Fitting a helical minibinder to phosphopantetheine adenylyltransferase

A surface that mixes charged side chains, exposed backbone and hydrophobic patches poses a chemical problem: a binder must cover the greasy parts while finding partners for the polar groups it takes away from water. The site on phosphopantetheine adenylyltransferase from Bdellovibrionales was such a surface. Every structure and binding verdict here came from computation, not from experiment.

Target sequence: MKTLVYAGSFDPITLGHLDIIKRASNLCDKLIVVVFNSQNKKYQFTTEQRLDFLKKSTENIKNIETDSSQLLLADYMNNNGHFCLVRGLRGAESIDLEESMFVTNKTLSDSLESIFLFASPKYRHISSSLVKELAPYPADLKNFVPLCVAEFLKK

Starting binder sequence: MTAEEKRRASERSHRAELKVIDRRYRRLVAKIEANGGRPTPQDVQDLSSLVLFLMAVVIEMAEEN

Modelled complex:
């Protein structure tokens, strides 16, 4: 059984995230999507809200499981017996950052591997921070986030 | 929804998107200036994202005419 882990804040989940989730789910028997909470970071949405958006956005993908954690990523992976991470890459500039994170994670757990998927060109400009910045305006968010998120932000 | 109502809603959305692009661009320029005019790798990625966002908006606007 091949299990991949895709971790992020998902605050909120965007179409960029959903694209990676869909593509990664085709590469494994089970994809675990984990909402991470850092103690030093403030989030727009509660952990429960982010998990709910995630579940609703992925309900039609049969091999998805969702989870949340406050642990360091490497510790979460070790504690659950998971060793393969999926990461999204939006451009060449992010490769240095992702390599640094890979080295750190590998140092913390020698069995960890990372695979990388480039963002589809269509979604490369989309981020959770962009969505948060657009939300106060009368922008049509359906081009940026899953429908459940767009409906929630509309009111 | 009438065709006119859809067009006005689309125009409002594009206007909002362009305002956000402009604000992000101004913040990015200010950040680079505060760093002695030296963009970081993250600044370059942020600029690339702004260009992609602007192009998506422009293409959508052109397709609606």
């Amino acid at each position: 059984m091949k299990t991949l882990v895709y971790a992020g804040s998902f605050d909120p989940i965007t179409l960029g995230h959903l694209d990676i989730i869909k593509r990664a789910s085709n590469l494994c028997d089970k994809l675990i999507v984990v909402v991470f909470n850092s103690q030093n970071k403030k989030y727009q949405f509660t952990t429960e809200q982010r998990l709910d958006f995630l579940k609703k956005s992925t309900e039609n993908i049969k091999n998805i499981e969702t989870d949340s954690s406050q642990l360091l990523l490497a510790d979460y992976m070790n504690n659950n017996g998971h060793f393969c991470l999926v990461r999204g890459l939006r451009g060449a500039e992010s490769i240095d950052l992702e390599e640094s994170m890979f080295v750190t994670n590998k140092t913390l757990s020698d069995s960890l591997e990372s695979i990388f998927l480039f963002a589809s060109p269509k979604y490369r400009h989309i981020s959770s921070s962009l969505v948060k910045e657009l939300a106060p305006y009368p922008a049509d968010l359906k081009n940026f986030v899953p429908l459940c998120v767009a409906e929630f932000l509309k009111k | 929804m009438t065709a006119e109502e859809k067009r006005r809603a689309s125009e409002r959305s594009h206007r909002a998107e362009l305002k956000v692009i402009d604000r992000r661009y101004r913040r990015l320029v200010a950040k680079i200036e505060a760093n002695g005019g030296r963009p970081t790798p993250q600044d370059v990625q942020d600029l690339s994202s702004l260009v992609l966002f602007l192009m998506a908006v422009v293409i959508e606007m052109a397709e609606e005419n």

The binder had 65 residues, so every residue numbered 90 or above belongs to the target. On the binder's first helix, A16 and V20 lay against target Y137, with V20 also reaching E133 and L134, while R23, R24 and R27 formed salt bridges with E133. On the second helix, F53 sat among target H125, L130, L134 and F144. Each candidate was made from the best design so far and compared with it, and its substitutions were carried forward only if it ranked better.

Candidate 1 combined R12F, E17R and R24A in the first helix with L52F in the second, and it ranked far worse. The binder could no longer be placed reliably on the target. R24 had hydrogen-bonded to target S129, lain against L130 and paired with E133, a set of roles beyond the reach of alanine. That loss was a plausible cause, but the charge reversal beside target F144 and the two new rings could also have contributed.

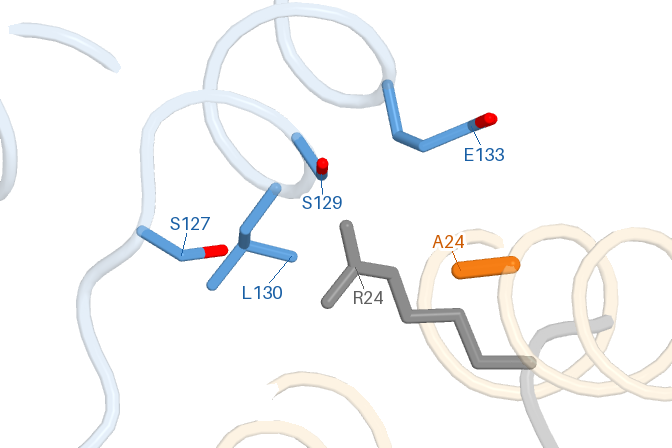
R24A is shown with the old side chain in gray, the new one in orange, and target S127, S129, L130 and E133 in blue. Dashes in these pictures mark polar contacts in a single prediction; the text counts only contacts that most of the models share.

Candidate 2, with A16Y, R23Y, R24Y and F53I, was a far poorer predicted binder. No dependable binding arrangement emerged. The tyrosines removed two positive charges that had paired with target E133 and put a large ring where A16 had fitted against Y137, P138 and A139. Lost attraction and crowding were both reasonable explanations, though neither could be separated from the change at position 53.

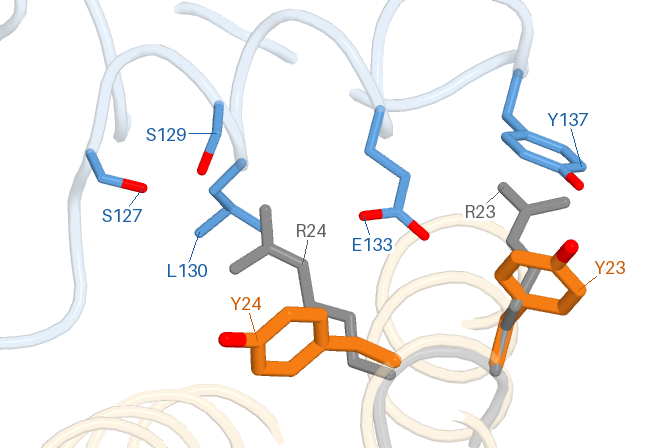
R24Y and R23Y are laid onto the earlier design's pose, near target S129, L130, E133 and Y137.

Candidate 3 carried Q45L in the second helix and left computed binding about the same. Glutamine had only grazed target R90 and E93, whereas leucine rested against E93 and S94. A hydrocarbon side chain probably gained little from such polar neighbours, and the starting design was retained.

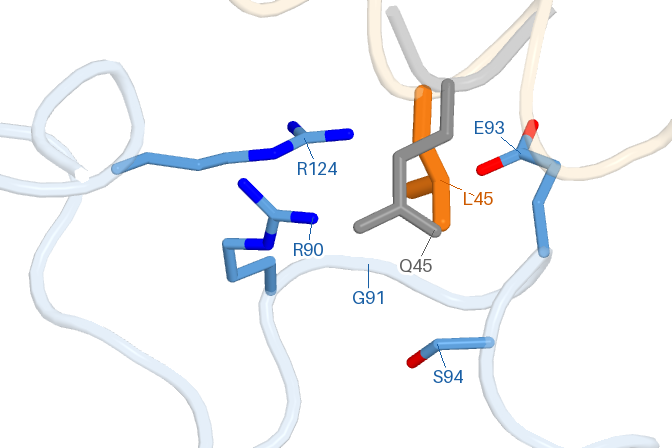
Q45L is shown with target R90, G91, E93, S94 and R124.

Candidate 4 introduced E17Y in the first helix, and computed binding went up. Glutamate had lain against target F144, a poor chemical partner for a carboxylate. Tyrosine kept that contact, reached L134 and A139, and hydrogen-bonded to the backbone of D140. A ring with a polar tip appeared to suit this hydrophobic patch edged by backbone, even though binder S13 and A16 lost some contact with the same target loop. This became the best design so far.

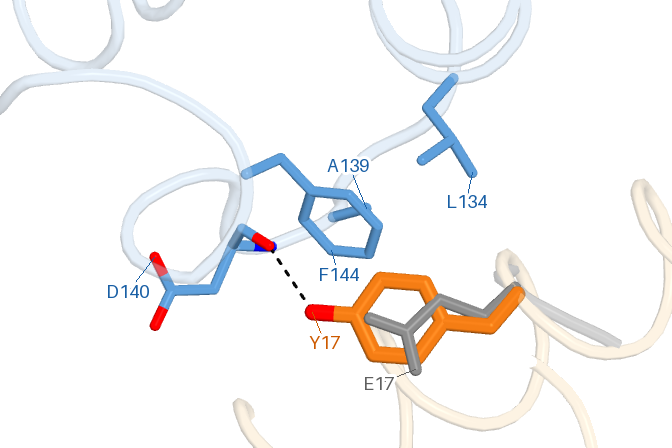
E17Y is shown among target L134, A139, D140 and F144.

Candidate 5 paired A16L with R24T and ranked far worse. Its position on the target was too uncertain for new contacts to be read. Threonine was presumably too short, and lacked the charge, to replace arginine at target S129 and E133, while leucine may have crowded Y137. Either substitution could have been responsible.

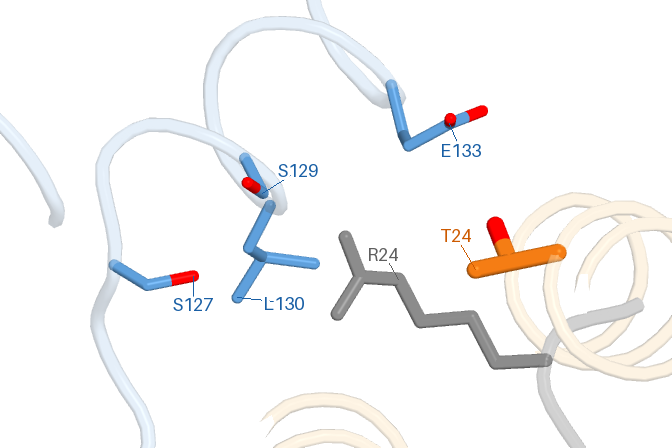
R24T is shown beside target S127, S129, L130 and E133.

Candidate 6 made Q45D and S49H in the second helix and was a better predicted binder. Where glutamine had rested against target E93, aspartate touched G91 and hydrogen-bonded to the backbone of A92 and E93. These residues begin a target helix, where free backbone NH groups commonly welcome a carboxylate. S49 had scarcely reached target R90, R124 and H125, but histidine contacted them all and formed hydrogen bonds with R90, including its backbone. Both substitutions were carried forward, although their separate shares of the gain were unknown.

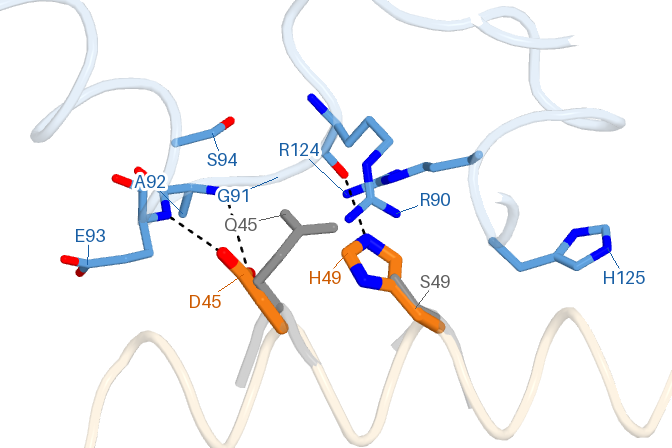
Q45D and S49H are shown with target R90, G91, A92, E93, R124 and H125.

With K19R and V20I in the first helix, candidate 7 ranked worse. Lysine had lain along target Y137, which arginine only brushed. Isoleucine met the same target residues as valine, E133, L134 and Y137, so its extra carbon found no new partner. The looser contact at position 19 or a tight fit at position 20 may have mattered, but binder R23 and D45 gained contacts, and the cause remained unclear.

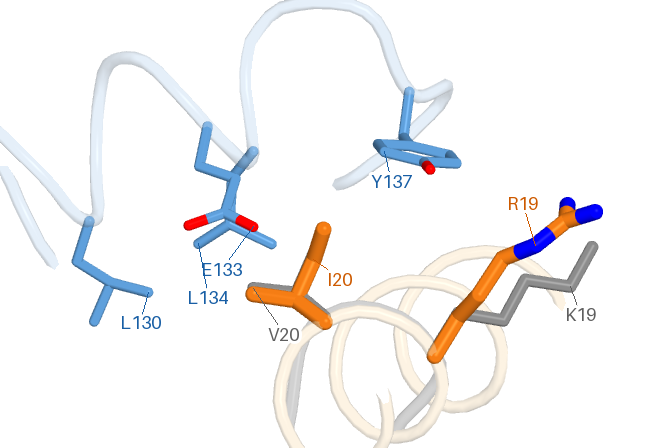
V20I and K19R are shown near target L130, E133, L134 and Y137.

Candidate 8 carried A16G alone, and computed binding went down. The alanine methyl group had rested on target Y137, whereas glycine made only glancing contact with Y137 and L134. Glycine also favors a helix less than alanine does, so the substitution probably cost both a close fit and some local rigidity.

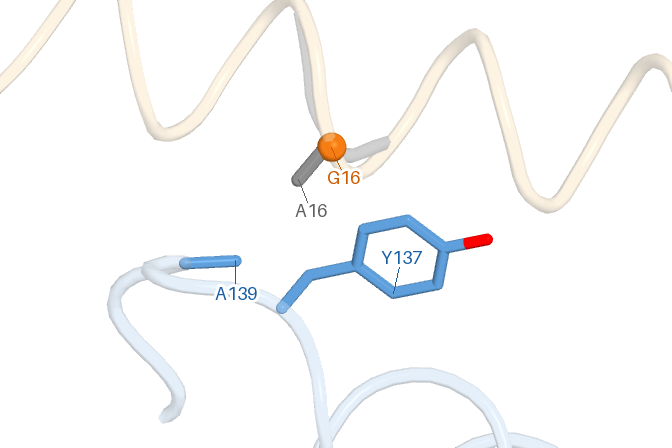
A16G is shown next to target Y137 and A139.

Candidate 9, with A56F in the second helix, ranked about level with the best design so far. Alanine had made no lasting contact with the target, and phenylalanine reached N143 and F144. The added contact brought no clear benefit, for reasons the model did not reveal, and the candidate was set aside.

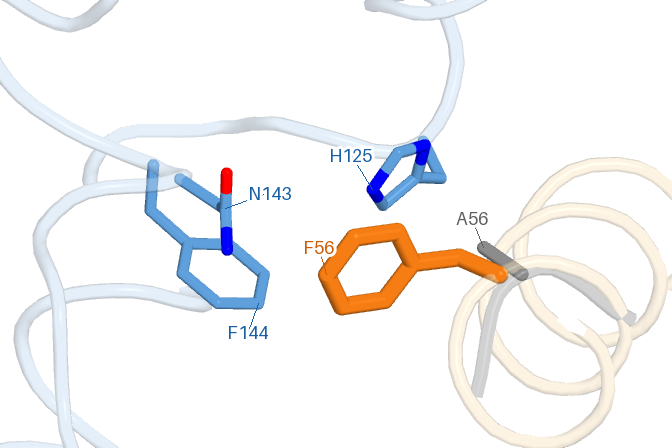
A56F is shown with target H125, N143 and F144.

In candidate 10, A16P and V20L sent computed binding sharply down. The prediction gave no trustworthy placement for the binder. Both original residues had lain against target Y137. Proline lacks the backbone NH needed within a helix and may have distorted this stretch, while leucine may have fitted poorly in the space that valine had occupied.

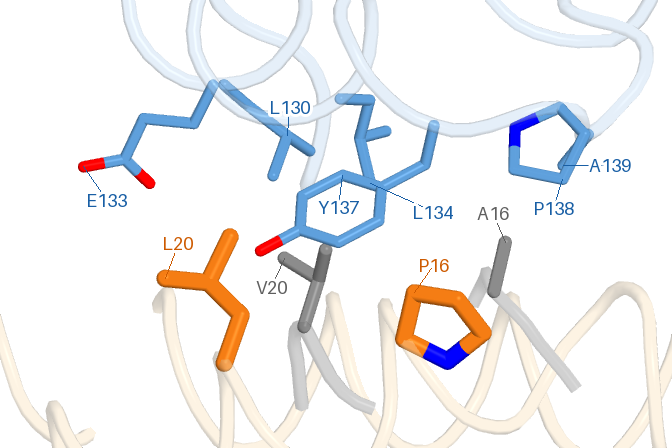
V20L and A16P are shown with target L130, E133, L134, Y137, P138 and A139.

Candidate 11 brought together R12A and I21T in the first helix and F53L and A56F in the second, and it ranked better. A12 settled against target P138, which arginine had hardly touched, and position 21 stayed out of the interface. L53 kept the contacts of F53 with target H125, L130 and F144, while F56 again reached N143 and F144. Some interactions elsewhere were lost, including the salt bridge from binder R23 to E133. Because A56F alone had made little difference, the gain presumably came from the other substitutions or from their combination, perhaps with the smaller leucine making room for the new ring. All four were kept.

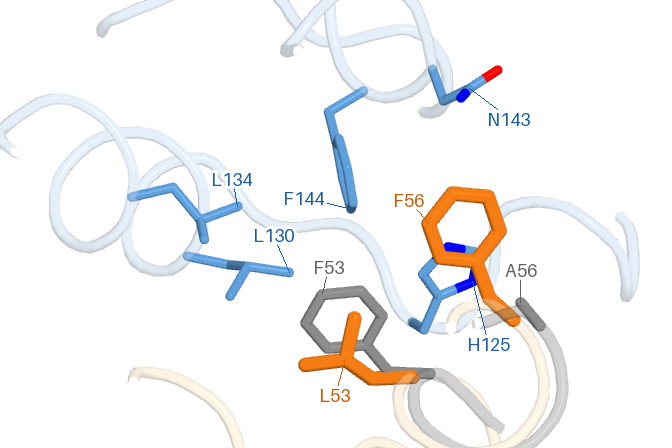
F53L and A56F are shown among target H125, L130, L134, N143 and F144.

Candidate 12 made N65Q at the binder's C-terminus, and computed binding was essentially unchanged. Neither amide side chain made a steady contact with the target, which was consistent with the result. The candidate was not adopted.

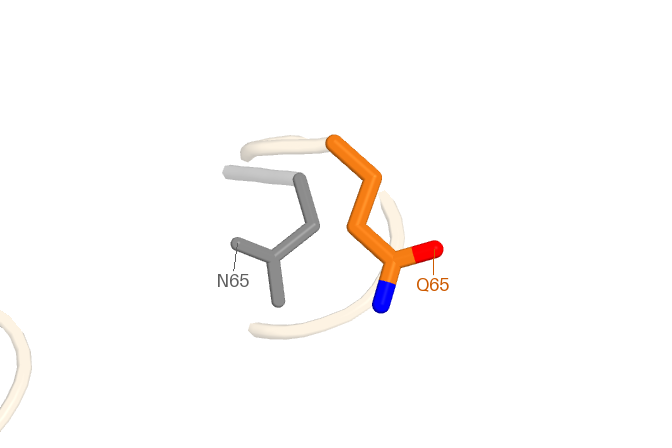
N65Q is shown with no target residue close enough to be drawn.

Candidate 13 contained A16R, R27H, Q42K and F56L and was a much poorer predicted binder. No reliable complex was obtained, so only the old contacts offered clues. Arginine may have been too large for the alanine site against target Y137 and A139, and a mostly neutral histidine was unlikely to preserve the salt bridge from R27 to E133. The contacts of binder Q42 with E93, and of F56 with N143 and F144, were also at stake.

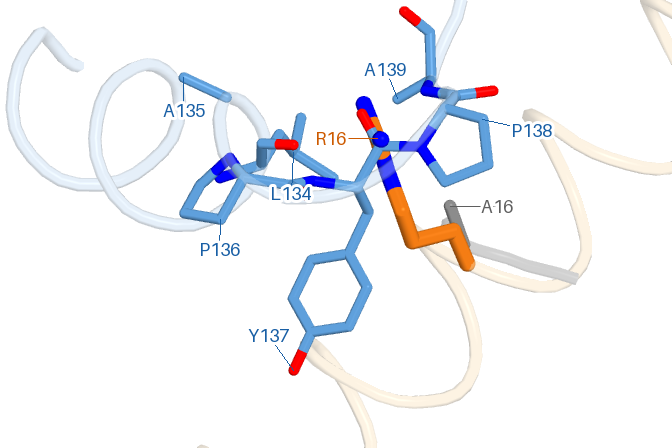
A16R is laid onto the earlier design's pose, beside target L134 through A139.

Candidate 14, carrying S13N, R24T, P41R and H49W, ranked far worse. The model could not settle on how it bound. Three of the replaced residues had made hydrogen bonds: S13 to the backbone of target D140, R24 to S129, and H49 to R90. Disturbing these, removing a charge from beside E133 or forcing in a bulky tryptophan could each have contributed.

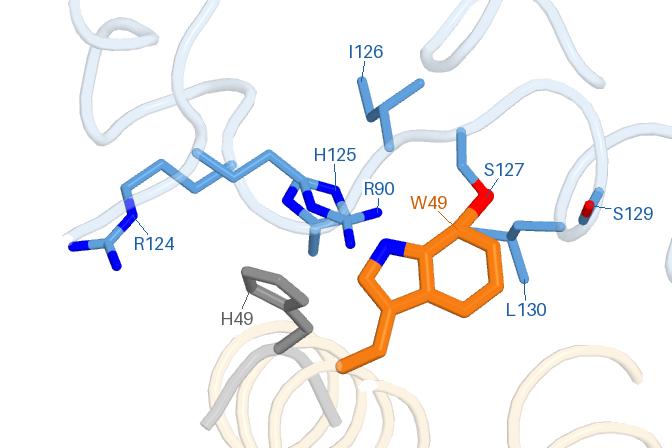
H49W is shown with target R90, R124, H125, I126 and S127.

Candidate 15 combined Y25F, L52A, E64S and N65Q, and computed binding rose. Only position 52, in the second helix, was in steady contact with the target. Leucine there had leaned on target R124, whereas alanine lay against H125, which binder F56 now reached as well. The smaller side chain may have let the helix sit more snugly, but L52A was never tested alone, and indirect effects of the others could not be excluded. All four passed into the best design so far.

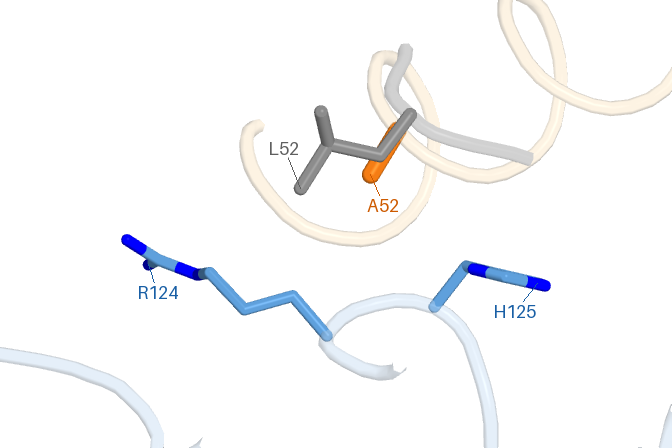
L52A is shown beside target R124 and H125.

Candidate 16, with Y17F, T21I, D45Q and F56Q, was a poorer predicted binder. F17 still covered the patch around target A139 and F144 but, lacking a hydroxyl, lost the hydrogen bond to the D140 backbone. Q45 touched E93 without the backbone hydrogen bonds that aspartate had made. Q56 hydrogen-bonded to H125 and stayed against F144 but gave up N143, and position 21 remained out of contact. The lost bonds to target backbone, including one from binder H49 to R90, offered a likely explanation, though no single substitution could be blamed.

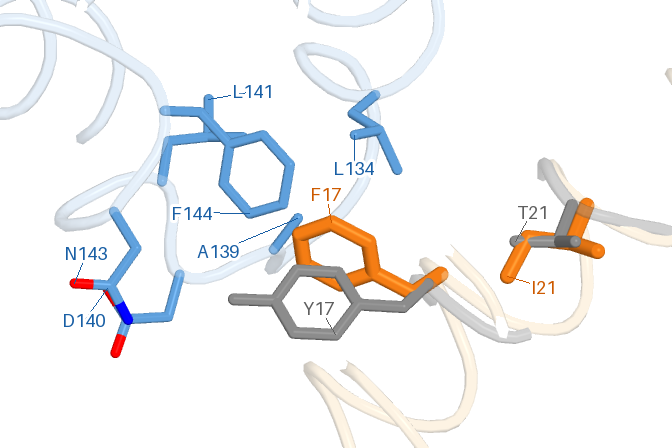
Y17F and T21I are shown with target L134, A139, D140, N143 and F144.

Candidate 15 was the best design overall and ranked far better than the start, with a confidently predicted interface. It carried R12A, E17Y, I21T, Y25F, Q45D, S49H, L52A, F53L, A56F, E64S and N65Q.

Final binder sequence: MTAEEKRRASEASHRAYLKVTDRRFRRLVAKIEANGGRPTPQDVDDLSHLVALLMFVVIEMAESQ

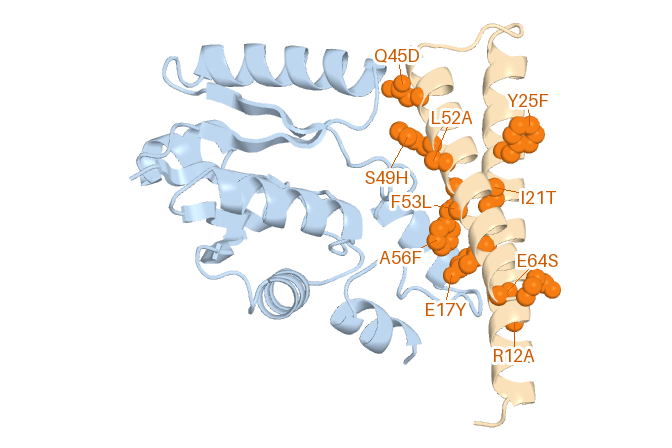
The whole final complex is shown with the target in pale blue, the binder in pale orange, and the side chains that differ from the start as orange spheres.

On the binder's first helix, the predictions favored tyrosine at position 17, with its ring against target A139 and F144 and a hydrogen bond to the D140 backbone. They favored alanine at position 16, against Y137: glycine ranked worse, and every candidate with a larger residue or proline there ranked far worse, although always alongside other substitutions. K19 and V20 added to the cover of Y137, and arginines at 23, 24 and 27 met the charge of E133. Every candidate that replaced R24 ranked far worse, though it was never replaced alone.

On the second helix, the predictions favored aspartate at 45 together with histidine at 49, as hydrogen-bonding partners for the backbone of target A92 and E93 and for R90. A small residue at 52, leucine at 53 and phenylalanine at 56 covered the surface around H125, L130 and F144, an arrangement supported only by grouped substitutions. Extra contact alone, as with Q45L or A56F, was not enough. Overall, the predictions favored pairing hydrophobic cover with hydrogen bonds to exposed backbone, and argued against bulk or helix breakers at position 16 and against stripping positive charge from around target E133.